Client: Which surface does this nanobody cover on its target, an HMA domain-containing protein from a Verrucomicrobiota bacterium?

Target: MDDEAKNLSGAEEYVSLSIEITKPIDPKTEKNIREAVEKADGILDDSLHLTEKTITICYDPVRLGKDEVVNLLKQAGAEFDSVQADRAPLL

Starting nanobody: QVQLVESGGGLVQAGGSLRLSCAASGSDITIFAAGWYRQAPGKQREVVATSISERTLKYADSVKGRFTISRDNDKNTVDLQMNNLKPEDTADYYCRAEIIVGDSPAEPYWGQGTQVTVSS

Predicted structure:
């Protein structure tokens, strides 16, 4: 029953957003990012991927805007220069 | 350079099974979001299955319960297990994956496709 509330069956597209961070993420900031992402409506479940230099995440563009996702990450403590967003087709 | 290569297509009788595999080549890569698509002659390409993550999966209504998308991160593959195949499943099947190389942003790639023909 979790497929209707969180899945892609109702969305025609999703957005993959990557940001290049300027400061390595310490464990406290990582925890804050994961908690903020988990609480946000419109972030696709388990889509957060962290490397030493990038944060990559998927969201539903009907529920969230790019600026909202960027602000969510900034408020959680991410520091970054550039943002790259690609809309992915569901056909 | 990163490449996606599909394999596993072929001719199969209705009711049969096939397993498609999409292999991502390259050093220090991670498969992020990935999916399988299909295109029958004269039709638009349609999504069959999407894996946003290991646990966040989406299926087209026409394939739910018959097809399963899965990943093997050690082999850098995204597979589509197709069971109980029907003639209407006949199409070219394409893999699409967003690939992260090292610490770079994710970039989308398409495979060249593999043909599936289901005979009555």
């Amino acid at each position: 029953m979790d497929d209707e509330a969180k899945n892609l069956s109702g969305a025609e597209e999703y957005v993959s957003l990557s940001i290049e961070i300027t400061k390595p993420i310490d464990p406290k900031t990582e925890k804050n990012i994961r908690e903020a992402v988990e609480k946000a409506d419109g972030i696709l479940d388990d889509s957060l991927h962290l490397t030493e230099k990038t944060i990559t995440i998927c969201y539903d563009p009907v529920r969230l805007g790019k600026d909202e996702v960027v602000n969510l990450l900034k408020q959680a403590g991410a520091e970054f220069d550039s943002v790259q967003a690609d809309r992915a087709p569901l056909l | 350079q990163v490449q996606l290569v599909e394999s596993g297509g072929g001719l199969v009788q209705a009711g049969g099974s096939l397993r498609l595999s999409c292999a991502a080549s390259g050093s220090d890569i991670t498969i992020f979001a990935a999916g399988w698509y299909r295109q029958a002659p004269g039709k638009q390409r349609e999504v069959v299955a999407t894996s946003i993550s290991e646990r966040t999966l989406k299926y087209a209504d026409s394939v739910k319960g018959r097809f399963t998308i899965s990943r093997d991160n050690d082999k850098n593959t995204v597979d589509l297990q197709m069971n109980n195949l029907k003639p209407e499943d006949t199409a070219d099947y394409y893999c699409r994956a967003e690939i992260i190389v090292g610490d770079s942003p994710a970039e989308p790639y398409w495979g060249q496709g593999t043909q599936v023909t289901v005979s009555s």

Consultant: It lies across several strands, an adjoining loop and the C-terminal tail. All structures and binding outcomes here are computed, not measured. Numbering runs sequentially along each chain, without an antibody scheme, and each round is compared with the parent, the best design so far.

Client: In CDR1, the binder's F32 rests against target S47, H49, T56, I57 and C58. Good or bad for binding: F32→H?

Consultant: Neither, by prediction, so the parent stays. Histidine gives up target H49 but hydrogen-bonds to S16, probably an even trade.

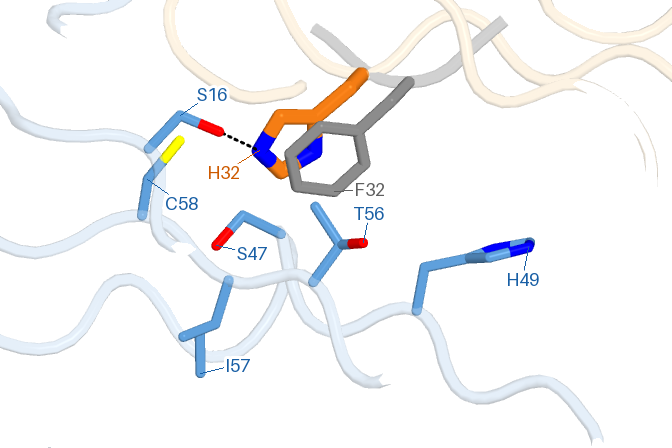
F32→H, with the old side chain gray, the new one orange, and target S16, S47, H49, T56, I57 and C58 blue. Throughout, dashed lines are the polar contacts of just the one model drawn; the discussion ignores those that don't recur across predictions.

Client: The binder's own T56, in CDR2, hydrogen-bonds to the target's D45 backbone, while R96 in CDR3 grazes Y14, A88 and P89. If I drop T56→I with R96→L, do I miss a better binder?

Consultant: No, drop the pair; predicted binding declines. The pose shifts, with isoleucine against target L44 and leucine against L90. Losing the threonine's hydrogen bond may hurt, but the two effects can't be separated.

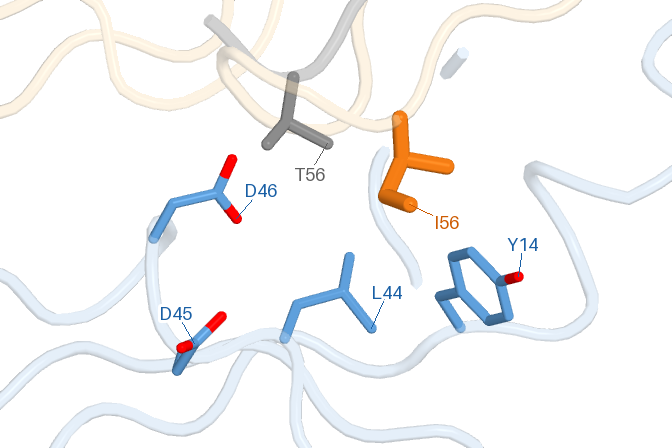
T56→I near target Y14, L44, D45 and D46.

Client: S53 in CDR2 sits against target D46. S53→L: keep or toss?

Consultant: Either; predicted binding barely moves, and the parent stands. Leucine meets target S47 in a shifted pose, where gains and losses elsewhere seem to cancel.

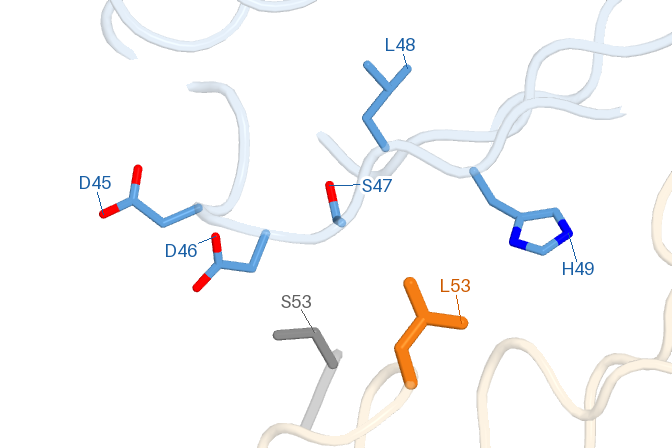
S53→L beside target residues D45 through H49.

Client: R55 in CDR2 forms a salt bridge with target D46. With R55→G, would the binder hold more firmly?

Consultant: No, about as firmly in the model, so we keep the parent. Glycine hardly reaches D46. The bridge seems dispensable, perhaps because water competes well for exposed charges.

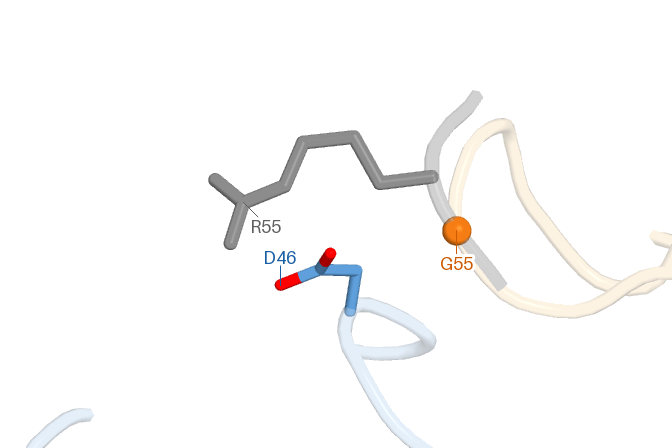
R55→G near target D46.

Client: Binder F32 covers its patch around target C58, and T50 in CDR2 touches L8. True or false: F32→M with T50→W would favor binding.

Consultant: False; the pair is predicted to disfavor it strongly. No reliable bound arrangement emerges. Losing the ring or crowding in a tryptophan could each be responsible.

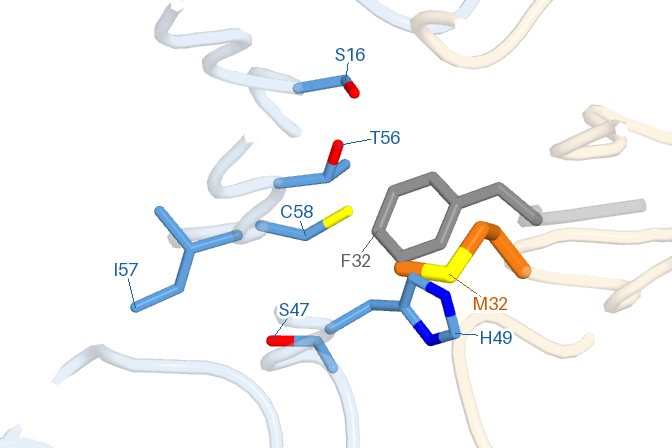
F32→M with target S16, S47, H49, T56, I57 and C58.

Client: I100 in CDR3 leans on target H49. Is I100→R good or bad?

Consultant: Bad, according to the prediction. The binder's placement becomes uncertain, so I can only infer that a compact, nonpolar group suits H49 better than a long, charged one.

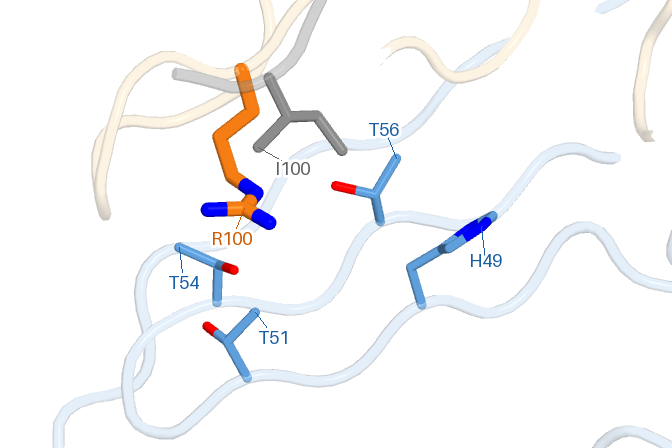
I100→R near target H49, T51, T54 and T56.

Client: D103 in CDR3 hydrogen-bonds to target T51, touches K53, lies near the like-charged E52, and bonds to T54 through its backbone. Would skipping D103→W mean missing a better binder?

Consultant: No, skip it; predicted binding falls sharply. The model finds no convincing pose. This turn of the target may have little room for a large ring.

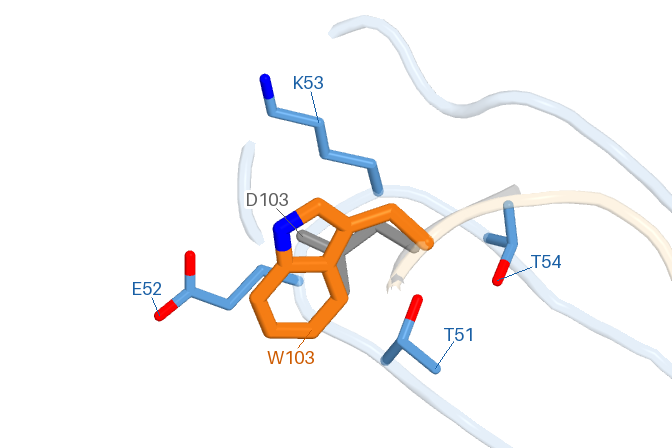
D103→W beside target T51, E52, K53 and T54.

Client: A33 in CDR1 touches target Y14. Keep or toss A33→V?

Consultant: Keep; predicted binding improves, and this becomes the parent. Valine still meets Y14, but the pose shifts. Binder R96 now hydrogen-bonds to Y14 and binder T56 to D46, while binder I52 leaves Y14 and C58. The extra bulk probably reseats the nanobody in a more favorable position.

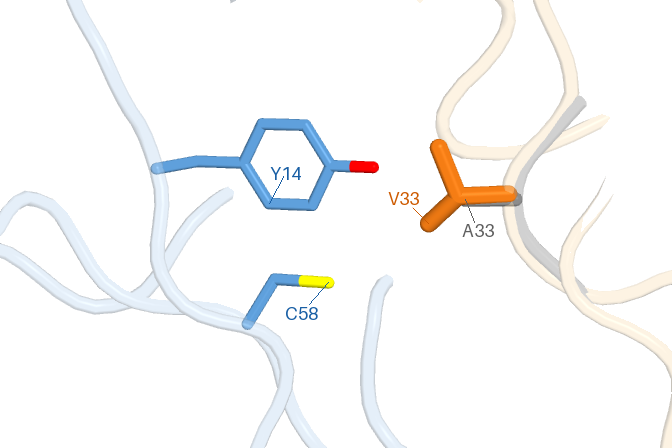
A33→V with target Y14 and C58.

Client: In this parent, binder D103 still engages target T51, K53 and T54, close to E52. Would D103→K give a firmer hold?

Consultant: No, a far weaker predicted one. Lysine only skims K53 and T54. Reversing the charge might seem to suit E52, but it puts a long, positive side chain near the target's positive K53 and sacrifices the aspartate's fit.

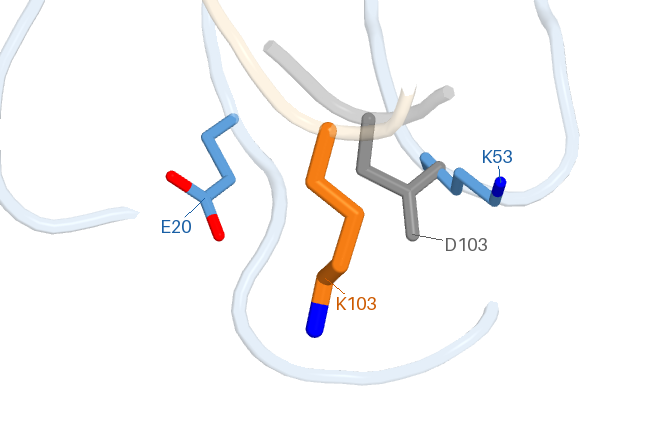
D103→K near target E20 and K53, with the old binder laid onto the new pose.

Client: K58 in CDR2 now lies against target L90 and L91. True or false: K58→Y would favor binding.

Consultant: True, as predicted, and it carries forward. Tyrosine keeps both leucines and also reaches target D3. An aromatic ring likely covers that greasy tail better than a flexible, charged lysine does.

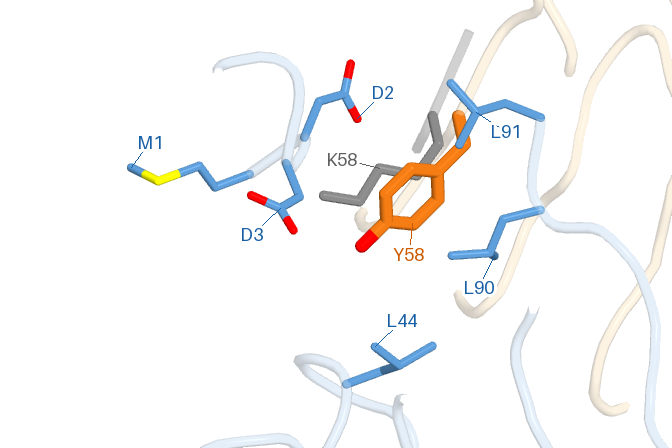
K58→Y among target M1, D2, D3, L44, L90 and L91.

Client: Binder R55 still pairs with target D46, and S104 in CDR3 brushes T54. Good or bad: R55→K with S104→G?

Consultant: Good, in the model, and both enter the parent. Lysine scarcely touches D46, and glycine scarcely touches T54, so the contacts don't explain the gain. Glycine might let CDR3 bend more comfortably, but neither change is tested alone.

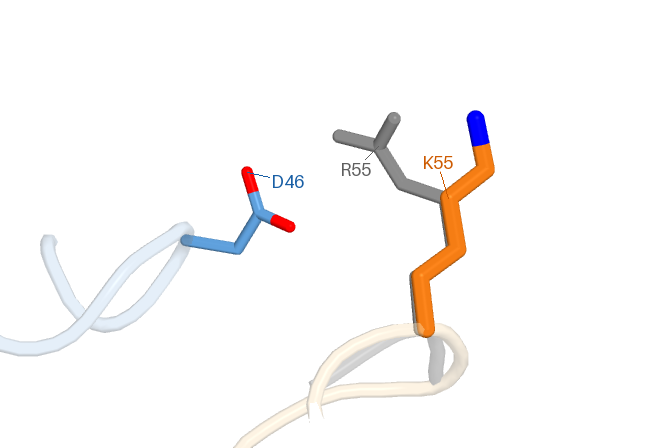
R55→K near target D46.

Client: I52 in CDR2 contacts target L44, S47 and L90, and binder D103 holds its place by T51, K53 and T54. Suppose I drop I52→F with D103→Y. Am I missing a better binder?

Consultant: No; expected binding is much poorer. Phenylalanine keeps L44 and S47 but loses L90. Tyrosine lies along T51 to K53 and makes backbone hydrogen bonds to T51 and T54. The pose shifts, pulling binder V33 off Y14 and breaking binder T50's hydrogen bond to the L90 backbone. Either ring could be the cause, though trouble at 103 would fit the earlier rounds.

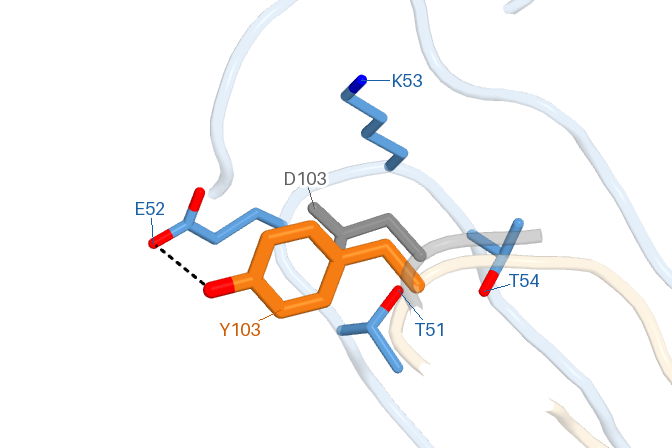
D103→Y beside target T51, E52, K53 and T54.

Client: P105 in CDR3 rests on target Q84. P105→V: keep or toss?

Consultant: Either; predicted binding is about the same, and proline stays. Valine touches S18 and E20 instead. Binder A106 gains a backbone hydrogen bond to Q84 while binder D103 loses its bond to T51, apparently a fair exchange.

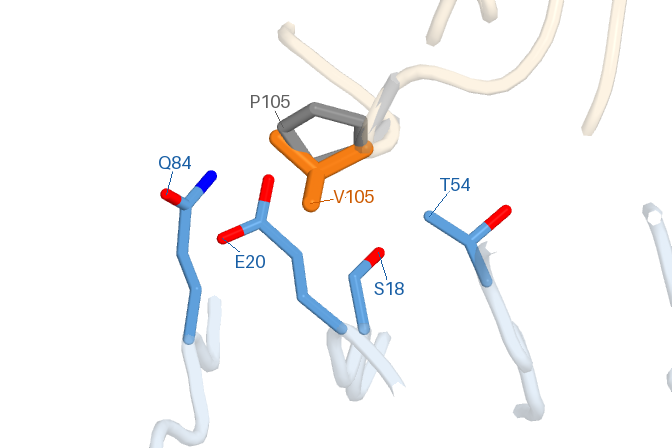
P105→V with target S18, E20, T54 and Q84.

Client: Y59 in CDR2 makes only glancing contact with target L91. Would the binder grip more firmly with Y59→I?

Consultant: No, much less firmly, the model says. Isoleucine makes no lasting target contact. Despite some new contacts elsewhere, binder F32 loses H49, framework V47 loses P89, and binder T50 loses its bond to L90. The tyrosine's own contact can't explain so large a fall; it may support the nanobody's shape.

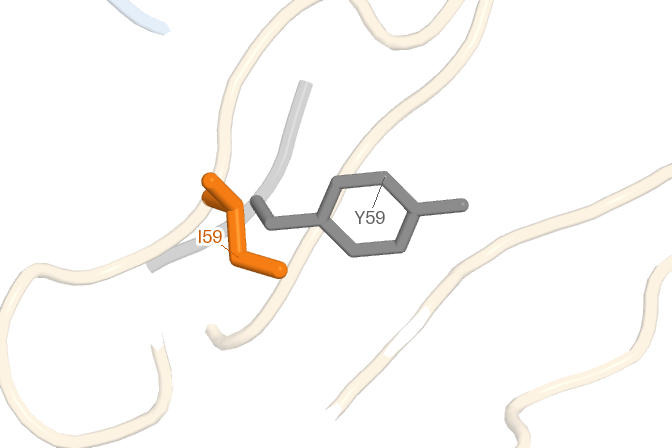
Y59→I, with no target residue close enough to be drawn.

Client: Binder Y58 covers target L90 and L91, and P108 in CDR3 just reaches D86. True or false: Y58→E with P108→R would favor binding.

Consultant: False; predicted binding suffers badly. In a shifted pose, glutamate sits by target G10 and A11, and arginine grazes P89 and L90. Binder V33 loses Y14, and binder V47 and T50 lose contacts with the tail. An acid is plausibly a poor cover for leucines, but replacing the proline may also matter.

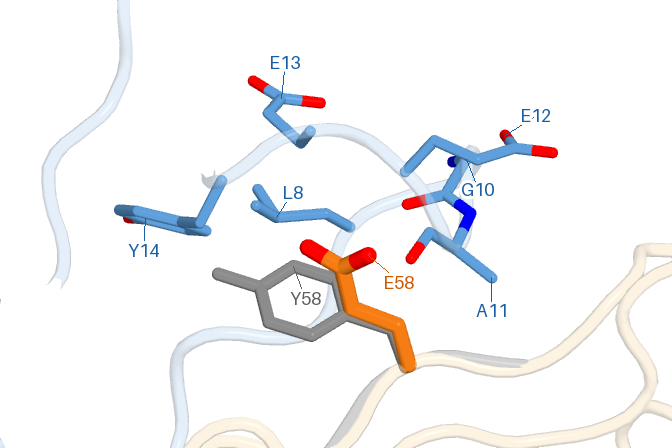
Y58→E near target L8 and G10 through Y14, with the old binder laid onto the new pose.

Client: Binder K55 only brushes target D46. Is K55→N good or bad?

Consultant: Neither, in the prediction, so lysine stays. Asparagine has no persistent target contact, while binder I52 regains Y14. As with glycine, position 55 appears not to need a charge.

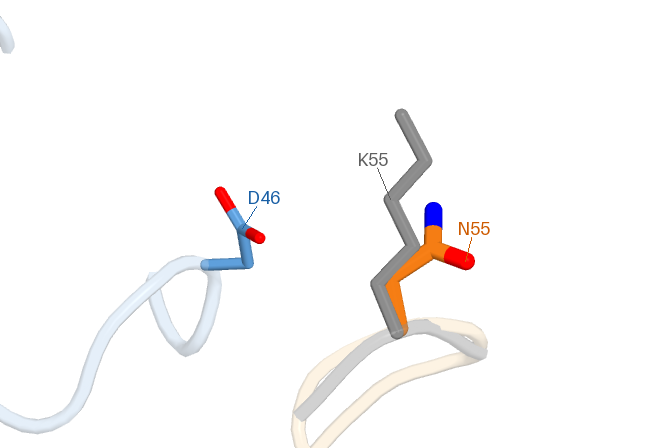
K55→N near target D46.

Client: Which design is best overall?

Consultant: The one carrying A33→V, K58→Y, R55→K and S104→G. Its predicted binding is far better than the starting design's, and its interface is modelled with confidence.

Final nanobody: QVQLVESGGGLVQAGGSLRLSCAASGSDITIFVAGWYRQAPGKQREVVATSISEKTLYYADSVKGRFTISRDNDKNTVDLQMNNLKPEDTADYYCRAEIIVGDGPAEPYWGQGTQVTVSS

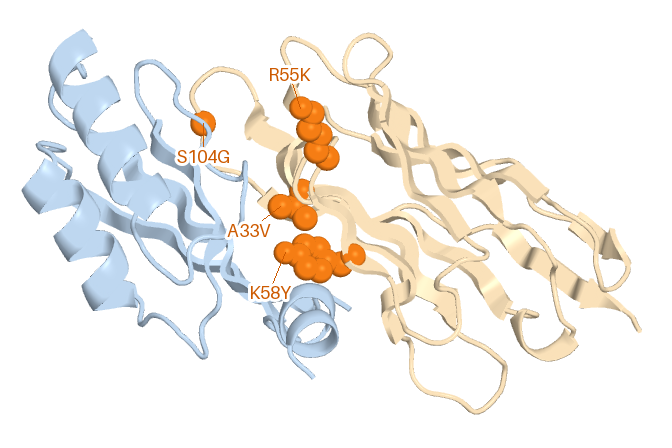
The final complex, with the target pale blue, the binder pale orange, and side chains that differ from the start as orange spheres.

Client: So what does this target want from a binder?

Consultant: On the strands, the predictions favor a ring at binder position 32, phenylalanine or histidine, over target S47 and T56 to C58. They favor valine over alanine at 33, against target Y14, with binder R96 and E98 hydrogen-bonding to that tyrosine. At 100, isoleucine suits target H49 better than arginine does.

For the target's P89 to L91 tail, they favor an aromatic side chain at binder 58, accompanied by framework Y37 and V47 and by T50's hydrogen bond to the L90 backbone. Along the target's loop, the best design keeps binder I52 against L44, binder T56's hydroxyl by D45 and D46, and a short aspartate at 103 by T51 and K53.

Binder positions 53, 55 and 105 tolerate the substitutions tried. The predictions argue against bulky or positive side chains at 103, and against swapping Y59 for isoleucine, however little that tyrosine touches the target.